The target is an SMI1/KNR4 family protein from Streptosporangiaceae.

Target sequence: MAHEDLVAHYQRLLDVAQFLETGLSWTAVQPLVEPMGIEDVAASVAGPGFGIEESEVEGDGVFIDESGPSIMLLDLEGGLFSHYEPSRLERLSAGARVWHLEWNVNGNGALAYAADGRLRLVMPDLRPADVYGPDPHALDHLLRRLPEPSARLSHARAMSLVEVDSGAYLDLDWLDSPQCRVVFPGEE

Starting minibinder: MTPEQRLEFEDLIIDYFRRNGVKPIYNRIKAKGGDATMTETDIKEAAFKELRPIYFRLRREFKEANA

Co-folded model of the target and the binder:
């Protein structure tokens, strides 16, 4: 699929599932060393005593699934990951590449990339020109292909870049189906 | 859903939110929650939280109408 077709896919997704346009927390974990399943990622983010239950995506929660070569998490509760406090992202990245895309109701967002146990890059406000971190060129292979290399990324384009690089994807069929929800210890 | 039904549902949802979107919900919550404890961000978040159950209600209604 051509990249502009993928941008159109995510624009359509956000036009229909507008609850994602108003706030997103989408994370992809691509294992590099040891295979990782849903349980491995859930254990890392929730700690010992976690559970996995099937649930409709309508409710609040952290949803988790295999997606292409990655494990993805969609956090509809909020607060699980942050580029400001990246310890969970860094922990996941010890044996994986990790992309985290977030935005809030005010349109403040960021793309974060972690690898080798460390946060490597943050693209604040989805502005490629403002990328910072210890490895600010880690995503240049994606950013060089942009039609407007210094412009703020649209939400749909940011999602398309995560898919291109991680292989993780979202679509309406996924949202319309029951999915695994991470049950955090003490959650009853 | 068939591919045709999915496109029809998507268009229905887009049209619904174009006419009924977040602004009327925001205005209702602002009118009710006019006490000093709700920020503009709080009102926006409350309004946007209503969008998710609306989406899933409309999907259920569409599926029932086309069963």
């Amino acid at each position: 699929m051509a990249h502009e077709d993928l941008v159109a896919h995510y624009q359509r997704l956000l036009d229909v599932a507008q609850f994602l346009e108003t706030g997103l927390s989408w994370t992809a974990v691509q294992p590099l060393v040891e295979p990782m399943g849903i349980e491995d990622v859930a254990a890392s983010v929730a700690g010992p005593g976690f559970g996995i239950e099937e649930s409709e995506v309508e409710g609040d929660g952290v949803f988790i699934d295999e997606s292409g070569p990655s494990i993805m998490l969609l956090d509809l509760e909020g607060g699980l990951f942050s580029h400001y406090e990246p310890s969970r992202l860094e922990r996941l990245s010890a044996g994986a590449r990790v992309w985290h895309l977030e935005w809030n109701v005010n349109g403040n967002g960021a793309l974060a990339y972690a690898a080798d146990g460390r946060l490597r890059l943050v693209m604040p406000d989805l502005r490629p020109a403002d990328v910072y971190g210890p490895d600010p060129h880690a995503l240049d292979h994606l950013l060089r292909r942009l039609p407007e290399p210094s412009a703020r990324l649209s939400h749909a384009r940011a999602m398309s870049l995560v898919e291109v690089d991680s292989g993780a994807y979202l679509d309406l069929d996924w949202l319309d189906s029951p999915q695994c929800r991470v049950v955090f210890p003490g959650e009853e | 859903m068939t591919p045709e039904q999915r496109l029809e549902f998507e268009d229905l949802i887009i049209d619904y939110f174009r006419r009924n979107g977040v602004k009327p919900i925001y205005n209702r919550i602002k009118a009710k929650g006019g006490d000093a404890t709700m920020t503009e961000t709080d009102i926006k978040e409350a309004a946007f939280k209503e969008l998710r159950p609306i989406y899933f209600r409309l999907r259920r209604e569409f599926k029932e109408a086309n069963a």

All structures and outcomes here are computed predictions, not laboratory measurements.

## Variant 1: V22E

V22, in the binder's second helix, has no steady contact with the target. What happens when it becomes glutamate?

The variant ranks lower, and the starting design remains the incumbent. The calculation cannot place the variant reliably on the target, so contacts do not explain the loss.

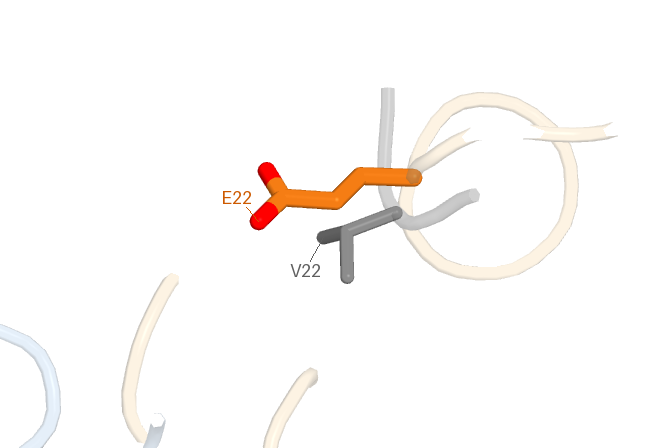
V22E, with the old side chain gray and the new one orange; target residues, blue in other close-ups, are too distant to appear. Dashes in these pictures mark polar contacts in a single prediction; the text counts only contacts that most of the models share.

## Variant 2: R60V

In helix 3, R60 forms a salt bridge with the target's E58. How does valine fare in its place?

It is strongly disfavored by the calculation, and no dependable binding mode emerges. Short, neutral valine cannot pair with a carboxylate, which suggests that the salt bridge matters.

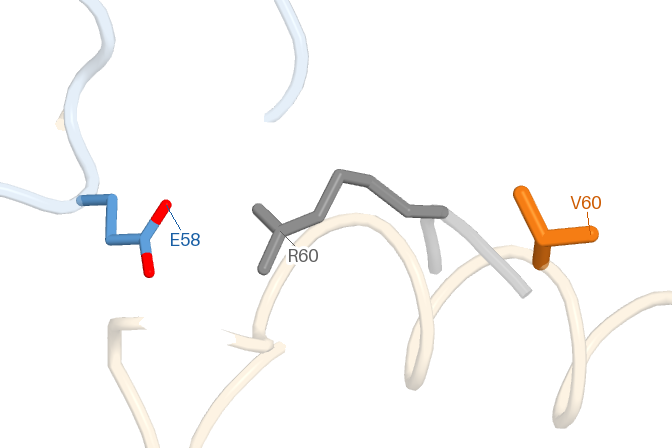
R60V laid onto the earlier design's pose, beside target E58.

## Variant 3: F17T

F17 in helix 1 rests against the target's Q18. What follows from exchanging it for threonine?

A large predicted loss follows, with the binder's placement uncertain. Threonine probably covers less of Q18 than the ring does, and its branched side chain is also less suited to a helix.

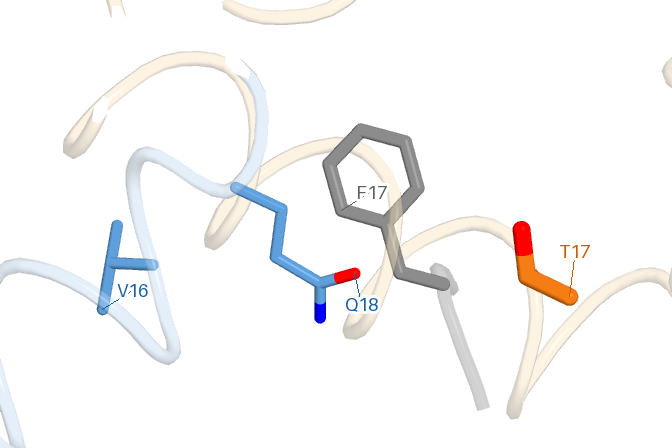
F17T superimposed on the earlier pose, with target V16 and Q18.

## Variant 4: R59L

R59 in helix 3 makes salt bridges with target E56 and D176, and also lies against D176 and hydrogen-bonds to its backbone. What does leucine do here?

Predicted binding is much stronger, and this variant becomes the incumbent. L59 keeps only the packing against D176. The binder's Y55 now packs there too, while its R52 loses a hydrogen bond to the backbone of target L76.

The contacts alone do not explain so large a gain. Leucine may fill the space with less cost in lost flexibility and displaced water than arginine.

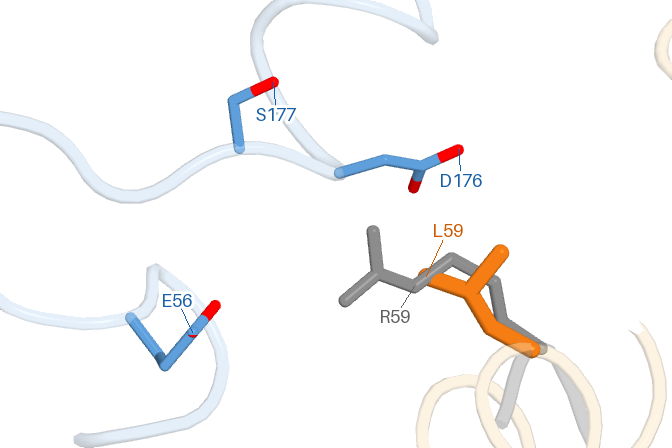
R59L with target E56, D176 and S177.

## Variant 5: I14R

I14 in helix 1 touches target D15 and V16. How does arginine compare?

It ranks far below the incumbent and yields no trustworthy complex. Although arginine could in principle pair with D15, the position seems to need compact, nonpolar packing against V16.

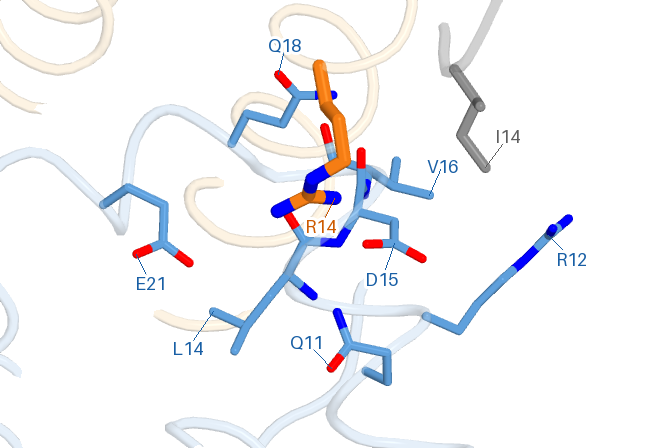
I14R laid onto the earlier pose, among target Q11, R12, L14, D15, V16, Q18 and E21.

## Variant 6: E10Y

E10 in helix 1 lies against target R12, V16 and L172, forming a salt bridge with R12. What is the effect of tyrosine?

The mutation is disfavored. Y10 still touches V16 and L172 and adds a hydrogen bond to target D176. However, R12 loses its salt bridges to both position 10 and the binder's D11, and binder I14 loses contact with target D15. The new bond apparently does not repay these losses.

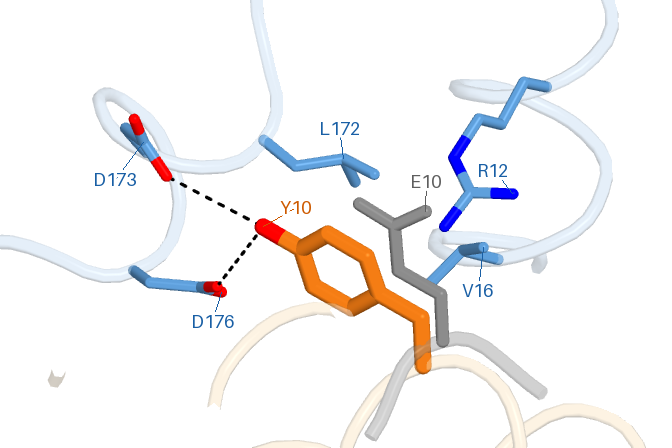
E10Y with target R12, V16, L172, D173 and D176.

## Variant 7: R6D

In the incumbent, R6 of helix 1 touches target L172 and forms salt bridges with D173 and D176. What if aspartate reverses its charge?

The reversal is predicted to be severely damaging. D6 sits close to the target's D173, so repulsion probably replaces attraction at this acidic patch.

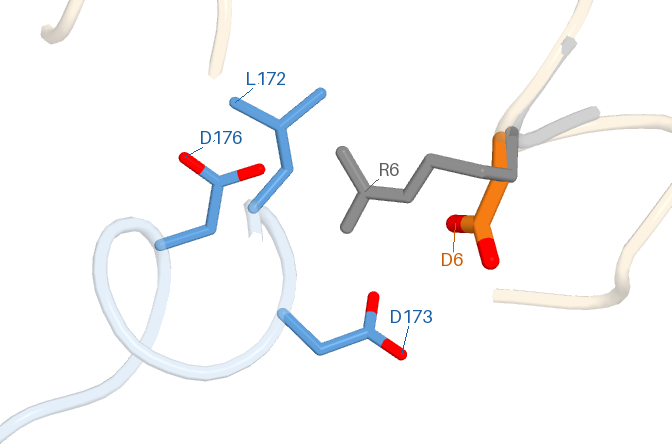
R6D near target L172, D173 and D176.

## Variant 8: R52L

R52 in helix 3 lies against target F19, E58 and L76, hydrogen-bonds to the E58 backbone and pairs with D60. How does leucine perform at this position?

Predicted binding is much weaker. L52 still meets F19 and E58, but the salt bridge, hydrogen bond and L76 contact disappear. Among other shifts, binder K44 loses its hydrogen bond to target N106, and some new packing appears elsewhere. Arginine's reach and charged tip seem necessary here, unlike at position 59.

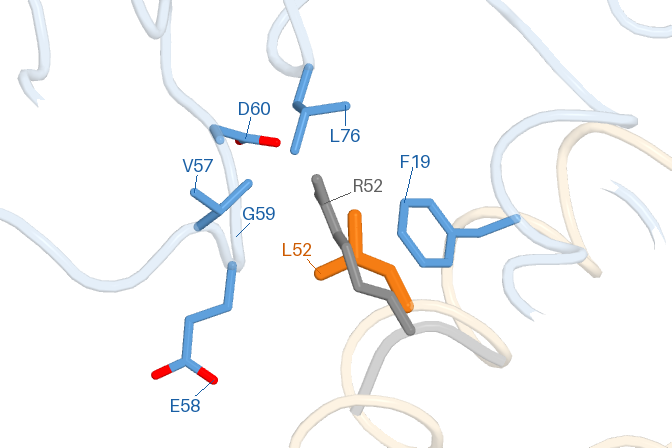
R52L with target F19, V57, E58, G59, D60 and L76.

## Variant 9: Y55F

Y55 in helix 3 contacts target V16, F19 and D176, with a hydrogen bond to D176. What comes of removing its hydroxyl to leave phenylalanine?

The variant ranks far lower. F55 settles against target V16, A17, F19 and L172 but leaves D176. Binder R6 also loses its salt bridge to D176, although binder K63 gains one. The hydroxyl probably helps organize the polar contacts around this aspartate.

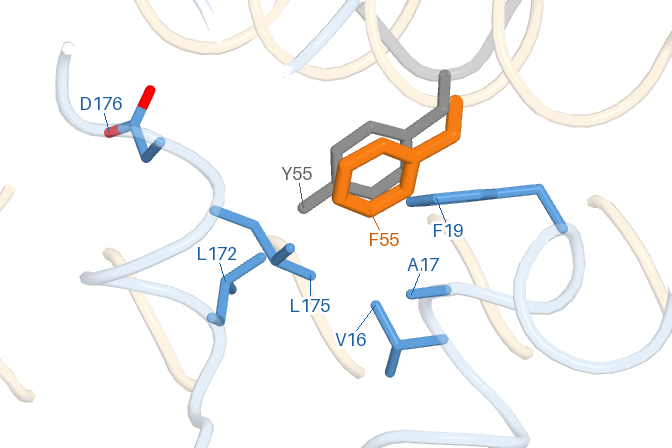
Y55F with target V16, A17, F19, L172, L175 and D176.

## Variant 10: F48H

F48 in helix 3 sits against target E21, T22 and V105. Where does a histidine variant rank?

It ranks higher, so the incumbent now carries both R59L and F48H. H48 retains the packing with T22 and V105 and adds a hydrogen bond to T22. Binder V22 and L51 also come into contact with target T22, and binder Y55 with target A17. A smaller ring that can hydrogen-bond plausibly suits this partly polar surface and allows a closer fit.

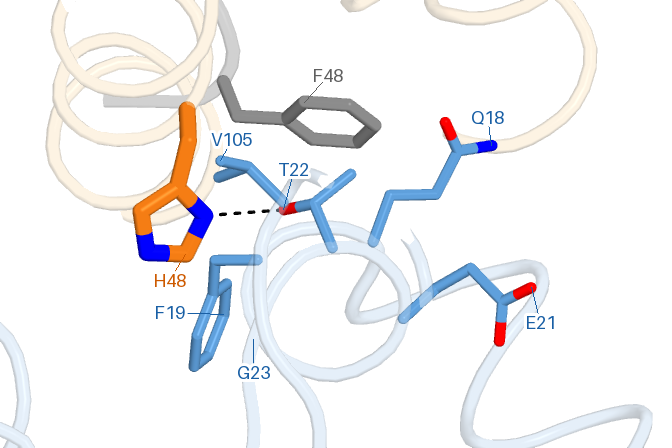
F48H with target Q18, F19, E21, T22, G23 and V105.

## Variant 11: R6Y

The binder's R6 still forms salt bridges with target D173 and D176. What happens with tyrosine there?

The result is a large predicted loss. Y6 hydrogen-bonds to both aspartates but is uncharged. Together with R6D, this suggests that the patch favors positive charge itself, beyond a hydrogen-bond donor.

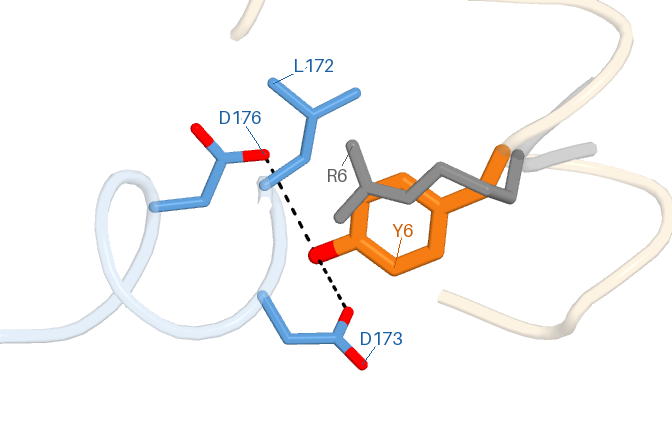
R6Y beside target L172, D173 and D176.

## Variant 12: V22E

The binder's V22 now touches the target's T22. How does glutamate fare in this setting?

It is predicted to be tolerated, ranking about level with the incumbent, which keeps its valine. E22 also rests against T22, so either side chain seems able to supply that contact. The same mutation is disfavored in the starting design, showing that its effect depends on the surrounding sequence.

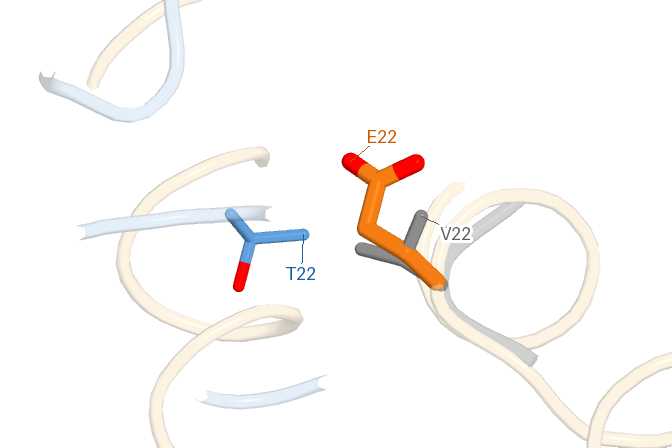
V22E next to target T22.

## Variant 13: F56D

F56 in helix 3 packs against target F19, V57 and E58. What does a change to aspartate bring?

The calculation strongly disfavors it and settles on no reliable arrangement. Aspartate removes a broad nonpolar surface and would put negative charge near E58, and either could contribute.

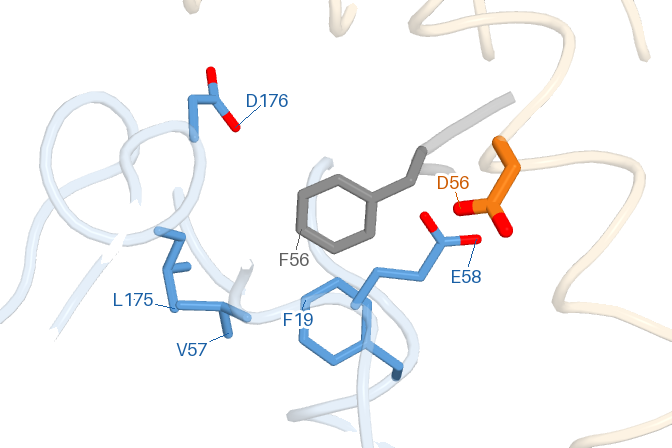
F56D overlaid on the earlier pose, with target F19, V57, E58, L175 and D176.

## Variant 14: R52S

Binder R52 touches target F19, E58 and L76, pairs with D60, and now hydrogen-bonds to the backbones of both V57 and E58. How does serine compare?

It ranks far lower, and the bound geometry is uncertain. Serine is polar but presumably too short to reach these partners. As with leucine, the likely problem is the absence of a long, positively charged side chain.

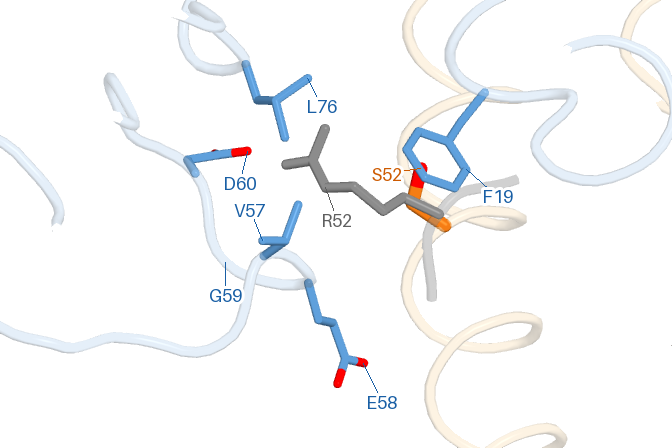
R52S laid onto the earlier pose, with target F19, V57, E58, G59, D60 and L76.

## Variant 15: L51F

L51 in helix 3 fits against target Q18, F19 and T22. What is the effect of the larger phenylalanine?

Predicted binding weakens sharply. F51 keeps Q18 and F19 but loses T22. Binder V22 also parts from target T22, and binder Y55 from target A17. All three contacts appeared with F48H, so the bulkier ring may undo that closer fit.

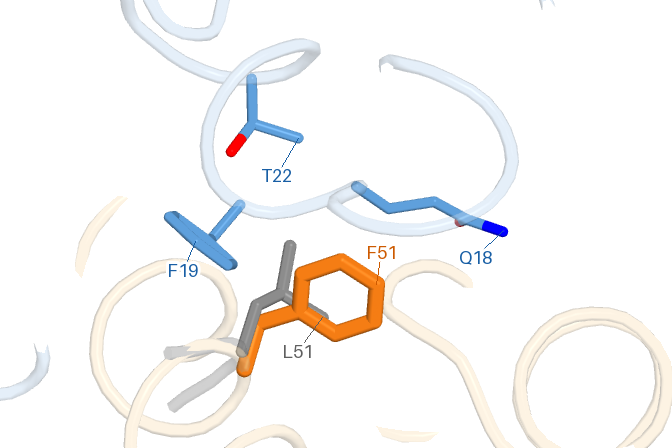
L51F with target Q18, F19 and T22.

## Variant 16: E10H

Binder E10 still touches target R12, V16 and L172, with its salt bridge to R12. What if it becomes histidine?

This brings a predicted loss, and the incumbent stands. Like tyrosine, histidine keeps V16 and L172 and hydrogen-bonds to target D176 while giving up R12. Both results point to the value of a negative charge facing that arginine.

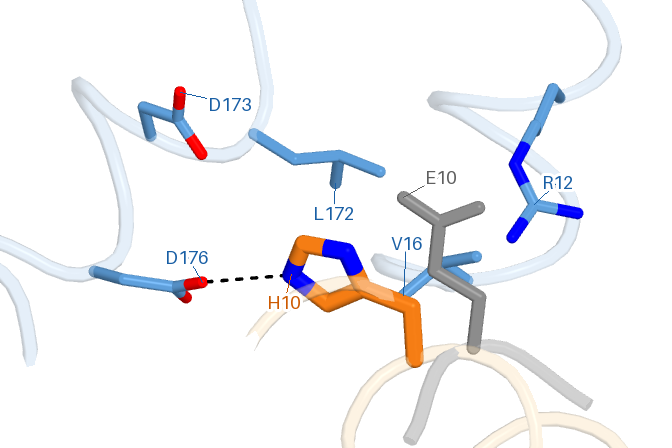
E10H with target R12, V16, L172, D173 and D176.

## What the predictions favor

The best design of the series carries R59L and F48H. It ranks far above the start, and its interface is predicted with confidence.

Final sequence: MTPEQRLEFEDLIIDYFRRNGVKPIYNRIKAKGGDATMTETDIKEAAHKELRPIYFRLLREFKEANA

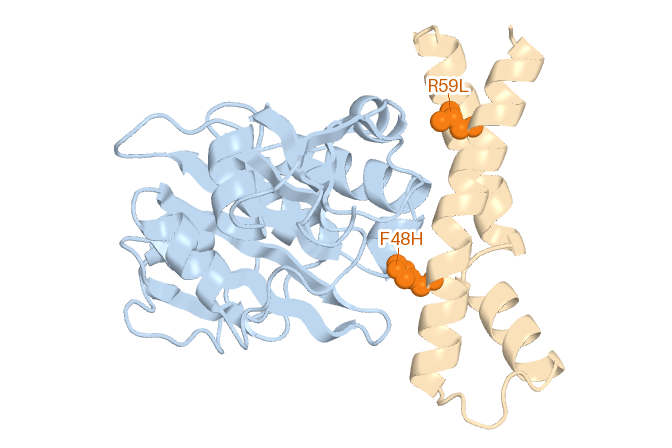
The final complex, with the target pale blue, the binder pale orange and the mutated side chains, H48 and L59, as orange spheres.

The predictions favor a binder whose helices 1 and 3 cover the target surface around V16, Q18 and F19 with well-fitted nonpolar side chains: aliphatic I14 and L51, and aromatic F17 and F56. Around that core they favor matched charges, with binder R6 facing target D173 and D176, E10 facing R12, R52 facing D60, and R60 facing E58.

Two binder positions do better with rings that also hydrogen-bond: Y55 to target D176 and H48 to target T22. At binder position 59, leucine is preferred to arginine despite its acidic neighbors, so a modelled salt bridge is not always worth keeping. Position 22 accepts valine or glutamate in the final setting.

The changes to avoid, by these calculations, are removing the matched charges at binder positions 6, 10, 52 and 60, putting polar or charged residues at 14, 17 or 56, dropping the hydroxyl at 55, and enlarging 51 to an aromatic ring.